The target is a response regulator transcription factor from Streptomyces.

Target sequence: MRRTGELTPAERDVLCLLGAGLSNAEIADQLYLSAGTVKAHISRILTRTGCATRVQAAVLAHEAGLLTNRWALP

Starting antibody Fv, with its heavy chain (HC) and light chain (LC) each numbered sequentially: VH: EVQLVESGGGLVRPGRSLRLSCTVSGFGLSALFMSWVRQAPGKGLEWISFILMKAFGGTKEYAASVKGRFTISRDDSKNIAYLQMNSLKTEDTAVYYCTRLLISMGSGPLQQYIRVWGQGTTVTVSS VL: DIQMTQSPSSLSASVGDRVTITCRTSQDIYNYLAWYQQKPGKAPKLLIFDADTLYTGVPSRFSGSGSGTVFTLTISSLQPEDFAAYYCQQGYGVPITFGQGTRLEIK

The predicted pose of the binder on its target:
Amino acid sequence: MRRTGELTPAERDVLCLLGAGLSNAEIADQLYLSAGTVKAHISRILTRTGCATRVQAAVLAHEAGLLTNRWALP
Amino acid sequence: EVQLVESGGGLVRPGRSLRLSCTVSGFGLSALFMSWVRQAPGKGLEWISFILMKAFGGTKEYAASVKGRFTISRDDSKNIAYLQMNSLKTEDTAVYYCTRLLISMGSGPLQQYIRVWGQGTTVTVSS
Amino acid sequence: DIQMTQSPSSLSASVGDRVTITCRTSQDIYNYLAWYQQKPGKAPKLLIFDADTLYTGVPSRFSGSGSGTVFTLTISSLQPEDFAAYYCQQGYGVPITFGQGTRLEIK
Repeated sequence: MRRTGELTPAERDVLCLLGAGLSNAEIADQLYLSAGTVKAHISRILTRTGCATRVQAAVLAHEAGLLTNRWALP
Repeated sequence: EVQLVESGGGLVRPGRSLRLSCTVSGFGLSALFMSWVRQAPGKGLEWISFILMKAFGGTKEYAASVKGRFTISRDDSKNIAYLQMNSLKTEDTAVYYCTRLLISMGSGPLQQYIRVWGQGTTVTVSS
Repeated sequence: DIQMTQSPSSLSASVGDRVTITCRTSQDIYNYLAWYQQKPGKAPKLLIFDADTLYTGVPSRFSGSGSGTVFTLTISSLQPEDFAAYYCQQGYGVPITFGQGTRLEIK
């Protein structure tokens, strides 16, 4: 979890959706961001987590337990 | 662009069941959080239920007015979401909208807005 | 549940008028408020989210403001196509709740 502990809330949202298998376009659509903003977030995620590739970041999201988040929605 | 089309509405007697379908096009259903909202004739909007992406456990929640009687589900391979409505009452008479949620998952309280609405399907429950 | 109260319940206005609709909440919802427009016989459409952010394709004559417990939707120069019902919705608490609606009639 230390590799993901320094991420901003926006970066964590992007990493979660990236790990869920969403494309950049789907992530941008879900979060109401531009494609350029999503790309910038992914670049920062790669740097901050020490991942060289998008695939490595997706694996990290699963290993970090980000996709097992359980929360009540309305 | 995501498009949602509801079907399955109709006239039914109290105590009976209906299943509503929501056909999703554009992005695949697997990449969406889905919900149902209804509107009784001449009345306001009432949220009914939501279902998360399967990647997040497929968690379902219900409004108190329908809990135990309605079941939301999704078939991602067919791009169809469903609302199974059992034990229907006259107060369930409404237009039912399939909706796509905009949800933040990164921090703090959840932010929930309805980004896309279907055109609605009418359910009338009367004797 | 978080109660949402809109005012006025209905109003009539002329093309070109400035119109303001108010939404009050029973508790602090920060800026987690959305506005929807619903034309007769049609599904609602998202206009504004996060209290003041225009959704894609919404005309710039629409604006939102407020935080906490009082929010406003403003139409700066009313057009004939703005005849509709308007609903506020809080996205902060469980369950999601809507205001009772405001019917805007064009003279």

All structures here are computed rather than measured, so every effect on binding is a prediction.

## Variant 1: HC M53S

HC M53S is predicted to be strongly affinity-reducing. In the starting design, which serves as the first reference, this CDR-H2 methionine rests against target L22. With serine, the antibody cannot be placed reliably on the target. A small polar side chain probably cannot cover the leucine as a long nonpolar one does. Methionine stays.

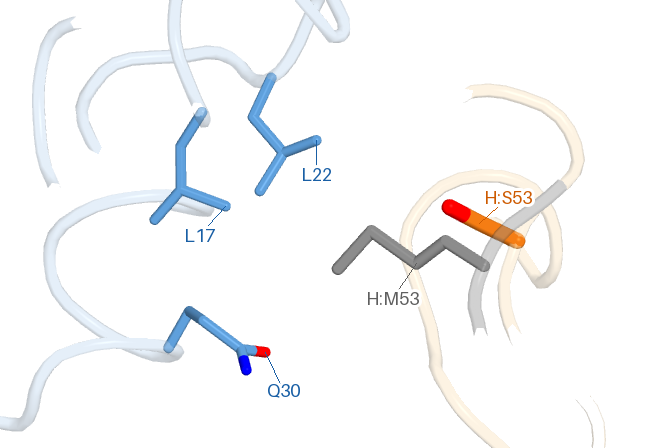
HC M53S with target L17, L22 and Q30, showing the old side chain in gray, the new one in orange and the target residues in blue. Dashes in these pictures mark polar contacts in a single prediction; the description keeps to bonds found in a majority of the models.

## Variant 2: HC F50L + HC L101Y

Under HC F50L + HC L101Y, interaction with the target is expected to be essentially unaffected. Neither residue at HC 50, in CDR-H2, makes a lasting contact. In CDR-H3, HC L101 only grazes target Q30, and tyrosine finds no steady partner. Elsewhere, HC E61 meets target L73, while HC F33 and HC R115 lose their packing against target Q30 and D29, respectively. The edited side chains appear peripheral, and neither edit is kept.

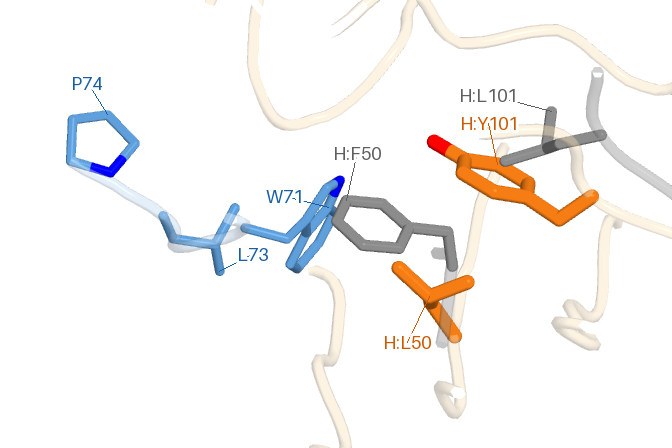
HC F50L + HC L101Y with target W71, L73 and P74.

## Variant 3: HC L52V

With HC L52V included, the binder is predicted to track the reference closely. Leucine and valine at this CDR-H2 position both lie against target W71, and HC F33 now touches that tryptophan too. A shorter nonpolar side chain seems adequate beside the broad indole ring, but it offers no advantage, so leucine remains.

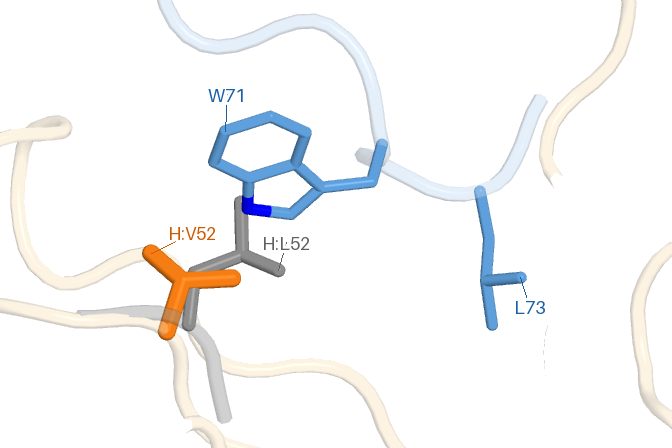
HC L52V with target W71 and L73.

## Variant 4: HC S107G + LC Y55E

The pair HC S107G + LC Y55E is modelled as affinity-neutral. In CDR-H3, HC S107 contacts target P9, whereas glycine merely brushes target R70. In CDR-L2, LC Y55 lies against target Y32, which glutamate hardly reaches. HC F33 gains contact with target W71, and HC R115 loses its packing against target D29. Neither replaced side chain appears essential, and the reference is unchanged.

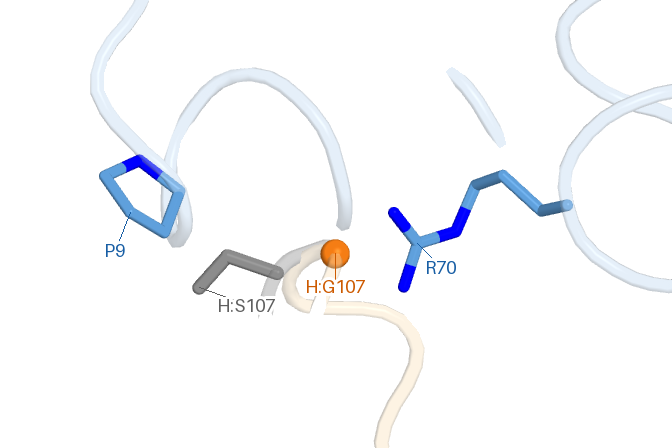
HC S107G with target P9 and R70.

## Variant 5: LC V94L

Under LC V94L, predicted interaction with the target is about the same. This CDR-L3 valine skims target L73 and P74 at the end of the chain, and leucine holds no persistent contact. Meanwhile, target W71 exchanges HC L52 for HC F33 as a neighbour. The extra nonpolar bulk apparently finds nothing to bury, and the edit is dropped.

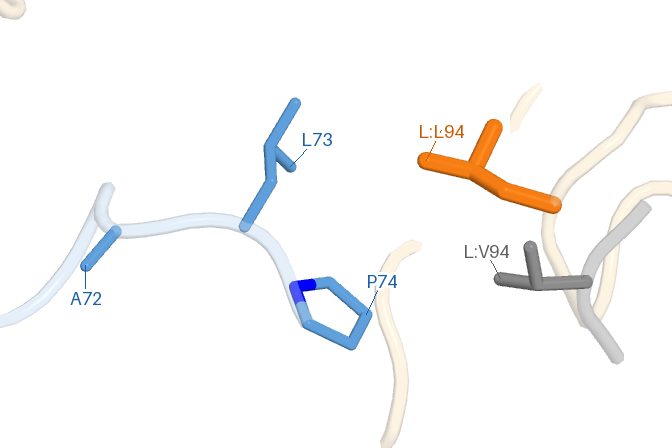
LC V94L with target A72, L73 and P74.

## Variant 6: HC I103Y

A binder carrying HC I103Y is expected to keep pace with the reference. The CDR-H3 isoleucine sits against target W71, while tyrosine makes only glancing contact with target Q30, L31, R70 and W71. The larger ring seems to reach more of the surface without fitting it more closely. Isoleucine is retained.

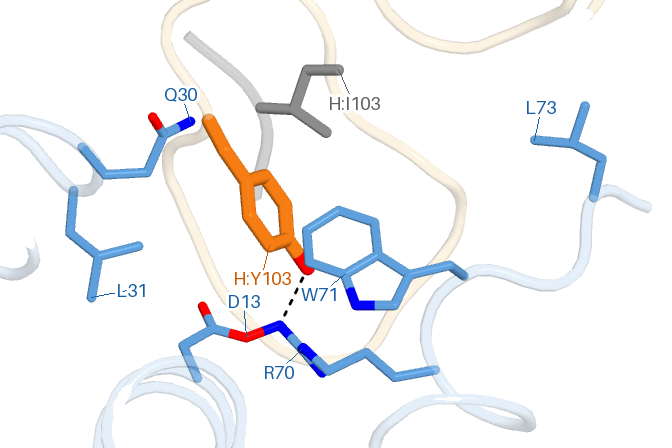
HC I103Y with target D13, Q30, L31, R70, W71 and L73.

## Variant 7: HC S104R

HC S104R is predicted to be affinity-enhancing. The CDR-H3 serine hydrogen-bonds to target D13, whereas the longer arginine bonds to the backbone of target L31. Nearby, HC L101 gains a backbone hydrogen bond to target Q30 as HC L102 loses contact with that residue.

The new hydrogen bonds may contribute, and so may the positive charge now placed near the acidic target D13, since opposite charges attract even without a direct salt bridge. This variant becomes the reference.

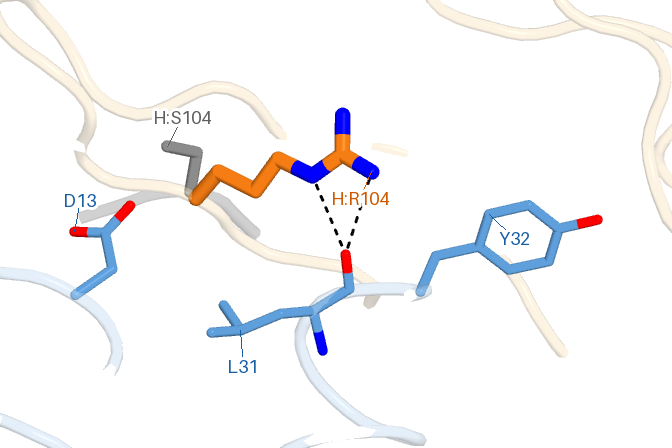
HC S104R with target D13, L31 and Y32.

## Variant 8: HC R100E + LC T56I

Under HC R100E + LC T56I, interaction with the target is predicted to be strongly disfavoured. In the reference, HC R100 of CDR-H3 forms a salt bridge with target D29 and a hydrogen bond with target Q30. LC T56 of CDR-L2 hydrogen-bonds to target Y32 through both backbone and side chain.

The variant has no dependable bound arrangement. Glutamate would be expected to repel the aspartate, and isoleucine lacks threonine's hydroxyl, so either edit or both could be responsible. Both are discarded.

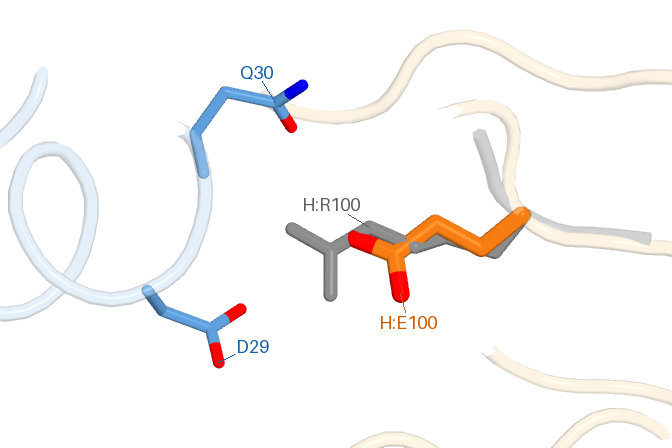
HC R100E, laid onto the earlier design's pose, with target D29 and Q30.

## Variant 9: HC L101R

With HC L101R in place, computed binding stays close to that of the reference. Leucine and arginine make the same backbone hydrogen bond from CDR-H3 to target Q30, and HC R115 picks up contact with target Y32. A main-chain bond needs no particular side chain, which probably explains the tolerance. The edit is not carried forward.

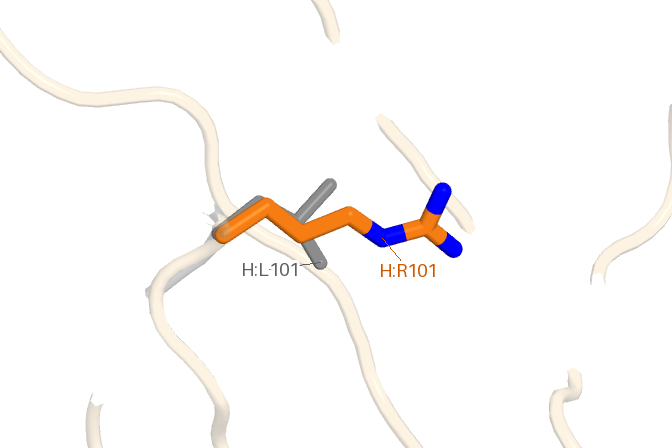
HC L101R, with no target residue close enough to be drawn.

## Variant 10: HC F56I + HC L102F

The prediction for HC F56I + HC L102F is affinity-neutral. In CDR-H2, HC F56 covers a nonpolar patch formed by target C16, L17, A20, L67 and W71, of which isoleucine reaches only L67 and W71. In CDR-H3, HC L102 touches target Y32, and phenylalanine extends this to target Q30 and L31.

Elsewhere, HC M53, E61 and R104 gain packing against target L17, L73 and L31, respectively, while HC L101 loses its bond to target Q30. Gains may offset losses, so the result does not show that HC F56 is dispensable. Neither edit is kept.

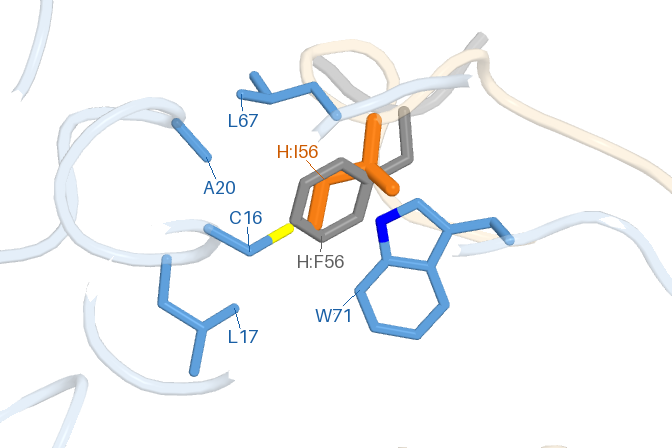
HC F56I with target C16, L17, A20, L67 and W71.

## Variant 11: HC R104E + HC M105I

Under HC R104E + HC M105I, modelled interaction with the target is heavily disfavoured. In the reference CDR-H3, HC R104 bonds to the backbone of target L31, while HC M105 makes a backbone hydrogen bond to target D13 and leans on target W71.

No convincing complex emerges for the variant. A negative charge near target D13 is a plausible cause, but the β-branched isoleucine may also fit poorly where flexible methionine lies. The effects cannot be separated, and the reference stands.

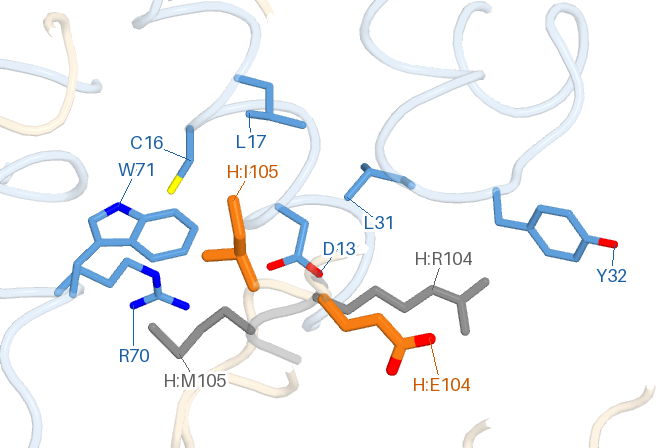
HC R104E + HC M105I with target D13, C16, L17, L31, Y32, R70 and W71.

## Variant 12: HC F27K

With HC F27K included, the binder is predicted to outbind the reference by a wide margin. The CDR-H1 phenylalanine lies against target E26 and D29, acidic residues whose charge it cannot balance. Lysine still lies along target D29 and adds a salt bridge to it.

HC F33 also gains contact with target L17, while HC A31, I103 and L110 lose contact with target E26, W71 and L73, respectively. Better charge matching is the likeliest source of the gain. The variant becomes the reference, carrying HC F27K + HC S104R.

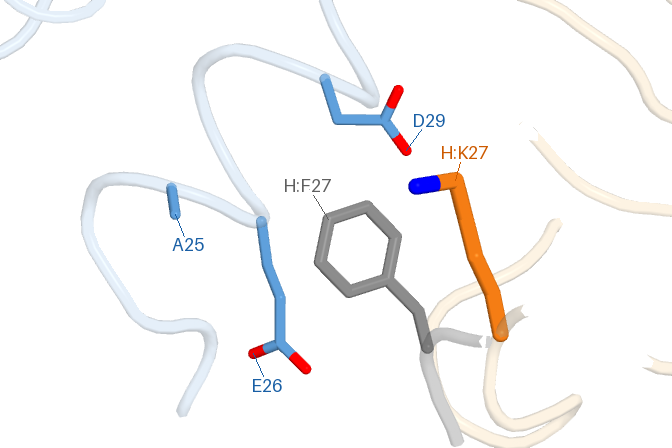
HC F27K with target A25, E26 and D29.

## Variant 13: HC R115V

HC R115V is computed to be affinity-neutral. This CDR-H3 arginine forms a salt bridge with target D29 and a hydrogen bond to its backbone. Valine gives up both, while HC T59 gains contact with target N69. The lost bridge may matter little because HC K27 and HC R100 already supply positive charge to the same aspartate. The edit is not adopted.

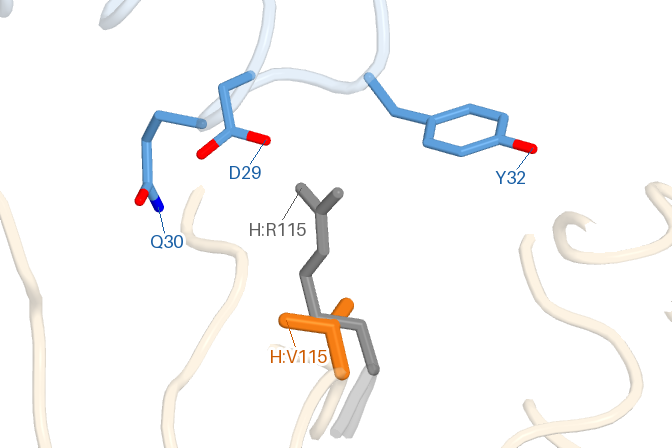
HC R115V with target D29, Q30 and Y32.

## Variant 14: HC T59Y + HC R115K

Under HC T59Y + HC R115K, interaction with the target is predicted to be favoured. In CDR-H2, HC T59 scarcely reaches target N69 and W71, whereas tyrosine settles against target W71 and A72. Lysine at HC 115 reproduces arginine's salt bridge to target D29 and its hydrogen bond to that residue's backbone.

The added aromatic packing is the more visible change, although this variant alone cannot assign the gain to either edit. Both enter the reference.

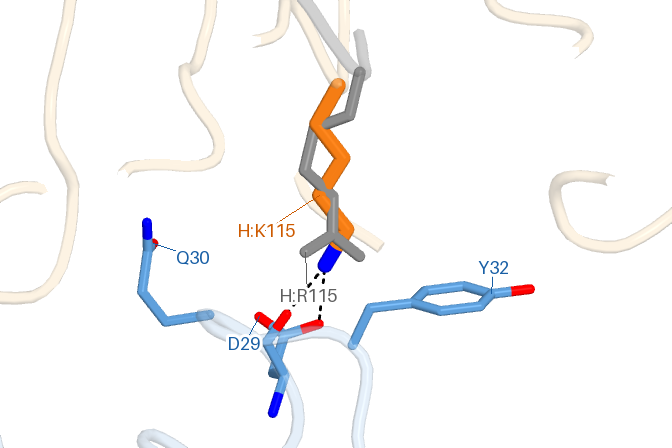
HC R115K with target D29, Q30 and Y32.

## Variant 15: HC F33S

A binder carrying HC F33S is expected to fall far short of the reference. The CDR-H1 phenylalanine spans target L17 and Q30. Serine keeps no stable contact, and HC M53 also loses its hold on target L22. Removing the ring probably leaves a gap and loosens the neighbouring nonpolar packing. Phenylalanine stays.

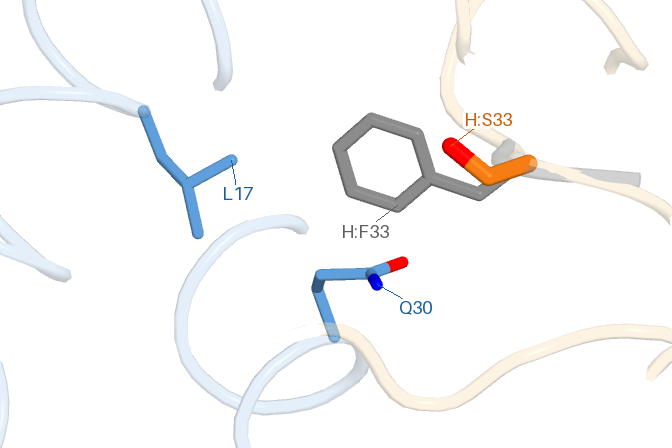
HC F33S with target L17 and Q30.

## Variant 16: HC A31I

HC A31I is predicted to be affinity-neutral. Alanine in CDR-H1 already touches target L22, and isoleucine keeps that contact while reaching target E26. There appears to be room for a larger residue, but a hydrocarbon beside a glutamate probably earns little. Alanine is retained.

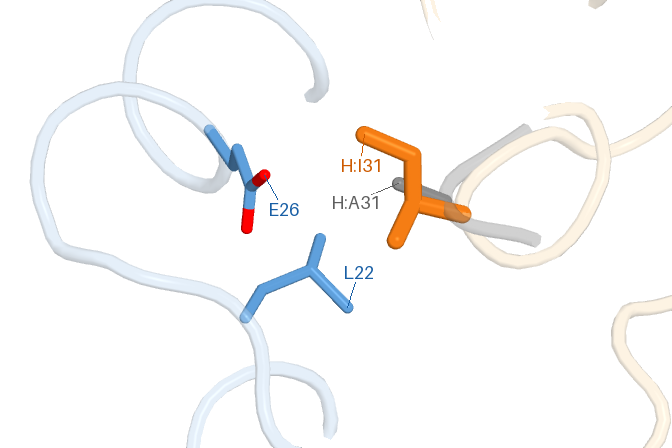
HC A31I with target L22 and E26.

## Variant 17: HC Y59I

Under HC Y59I, interaction with the target is expected to be disfavoured. Isoleucine preserves the CDR-H2 contact with target W71 but loses target A72. Nonpolar character alone therefore seems insufficient, and the reach or flat face of the ring may be what counts. This supports a role for tyrosine in the gain of variant 14, and tyrosine is kept.

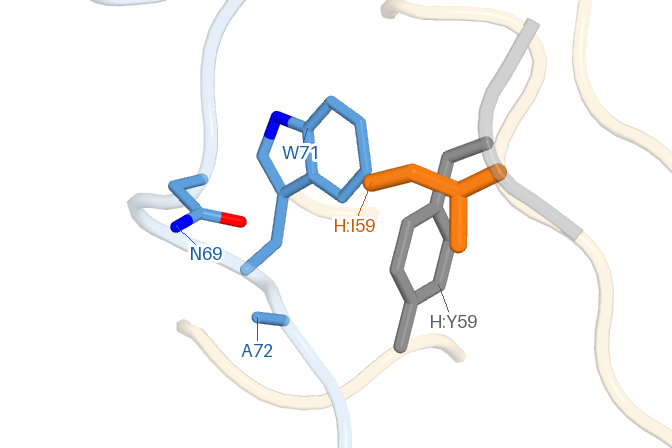
HC Y59I with target N69, W71 and A72.

## Variant 18: HC R104K

With HC R104K included, the binder is predicted to match the reference closely. In the current reference, this CDR-H3 arginine rests against target D13 and no longer bonds to target L31. Lysine touches the aspartate only lightly. HC A31 regains target E26, and HC M105 loses contact with target C16. The similar outcome suggests that positive charge matters more here than a particular hydrogen bond. Arginine remains.

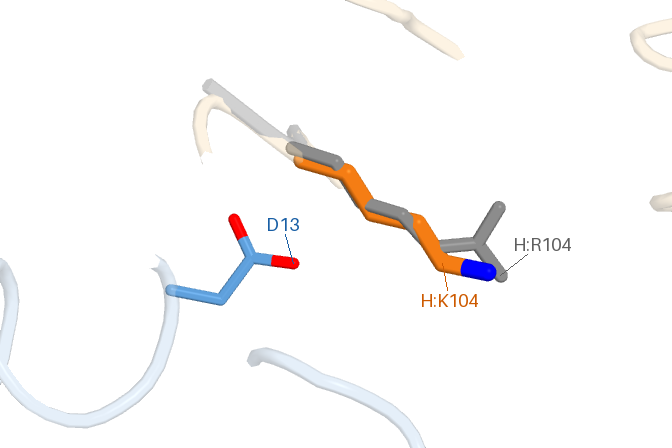
HC R104K with target D13.

## The resulting design

The best design overall is variant 14, which carries HC F27K + HC T59Y + HC S104R + HC R115K and an unchanged LC. Its interface is modelled with confidence, and its predicted binding is far better than that of the starting design.

Final sequences: VH: EVQLVESGGGLVRPGRSLRLSCTVSGKGLSALFMSWVRQAPGKGLEWISFILMKAFGGYKEYAASVKGRFTISRDDSKNIAYLQMNSLKTEDTAVYYCTRLLIRMGSGPLQQYIKVWGQGTTVTVSS VL: DIQMTQSPSSLSASVGDRVTITCRTSQDIYNYLAWYQQKPGKAPKLLIFDADTLYTGVPSRFSGSGSGTVFTLTISSLQPEDFAAYYCQQGYGVPITFGQGTRLEIK

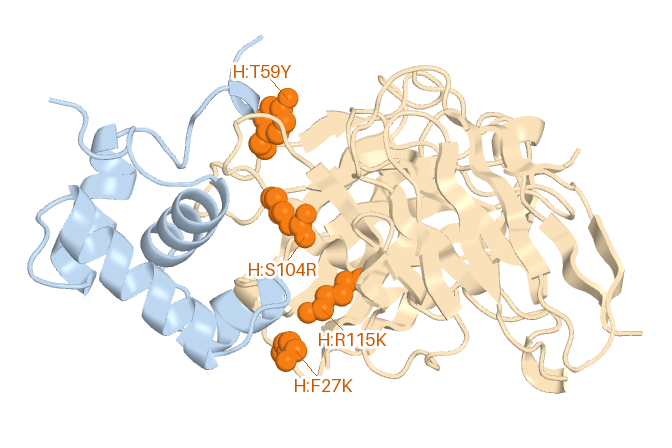
The whole final complex, with the target in pale blue, the binder in pale orange and the side chains that differ from the start as orange spheres.

## What the target asks of a binder

The predictions favour positive charge facing the target's aspartates. Target D29 pairs with lysine at HC 27 and arginine at HC 100, while a further cation at HC 115 appears optional. Near target D13, arginine or lysine at HC 104 serves about equally, alongside backbone hydrogen bonds from HC M105 and G106.

On the nonpolar surfaces, the predictions favour large side chains: phenylalanine at HC 33 against target L17 and neighbouring Q30, methionine at HC 53 against target L22, and tyrosine at HC 59 across target W71 and A72. HC F56 covers the patch around target L17 and L67, and LC F49, Y55 and T56 engage target Y32, although no variant tests these residues singly.

The predictions argue against serine at HC 33 or HC 53 and against trading the HC 59 ring for isoleucine. Acidic residues at HC 100 and HC 104 also look unfavourable, though that evidence comes only from paired edits. Added bulk at HC 31, HC 103 or LC 94 brings no predicted gain, so size seems to help only where the side chain meets a surface that suits its shape and chemistry.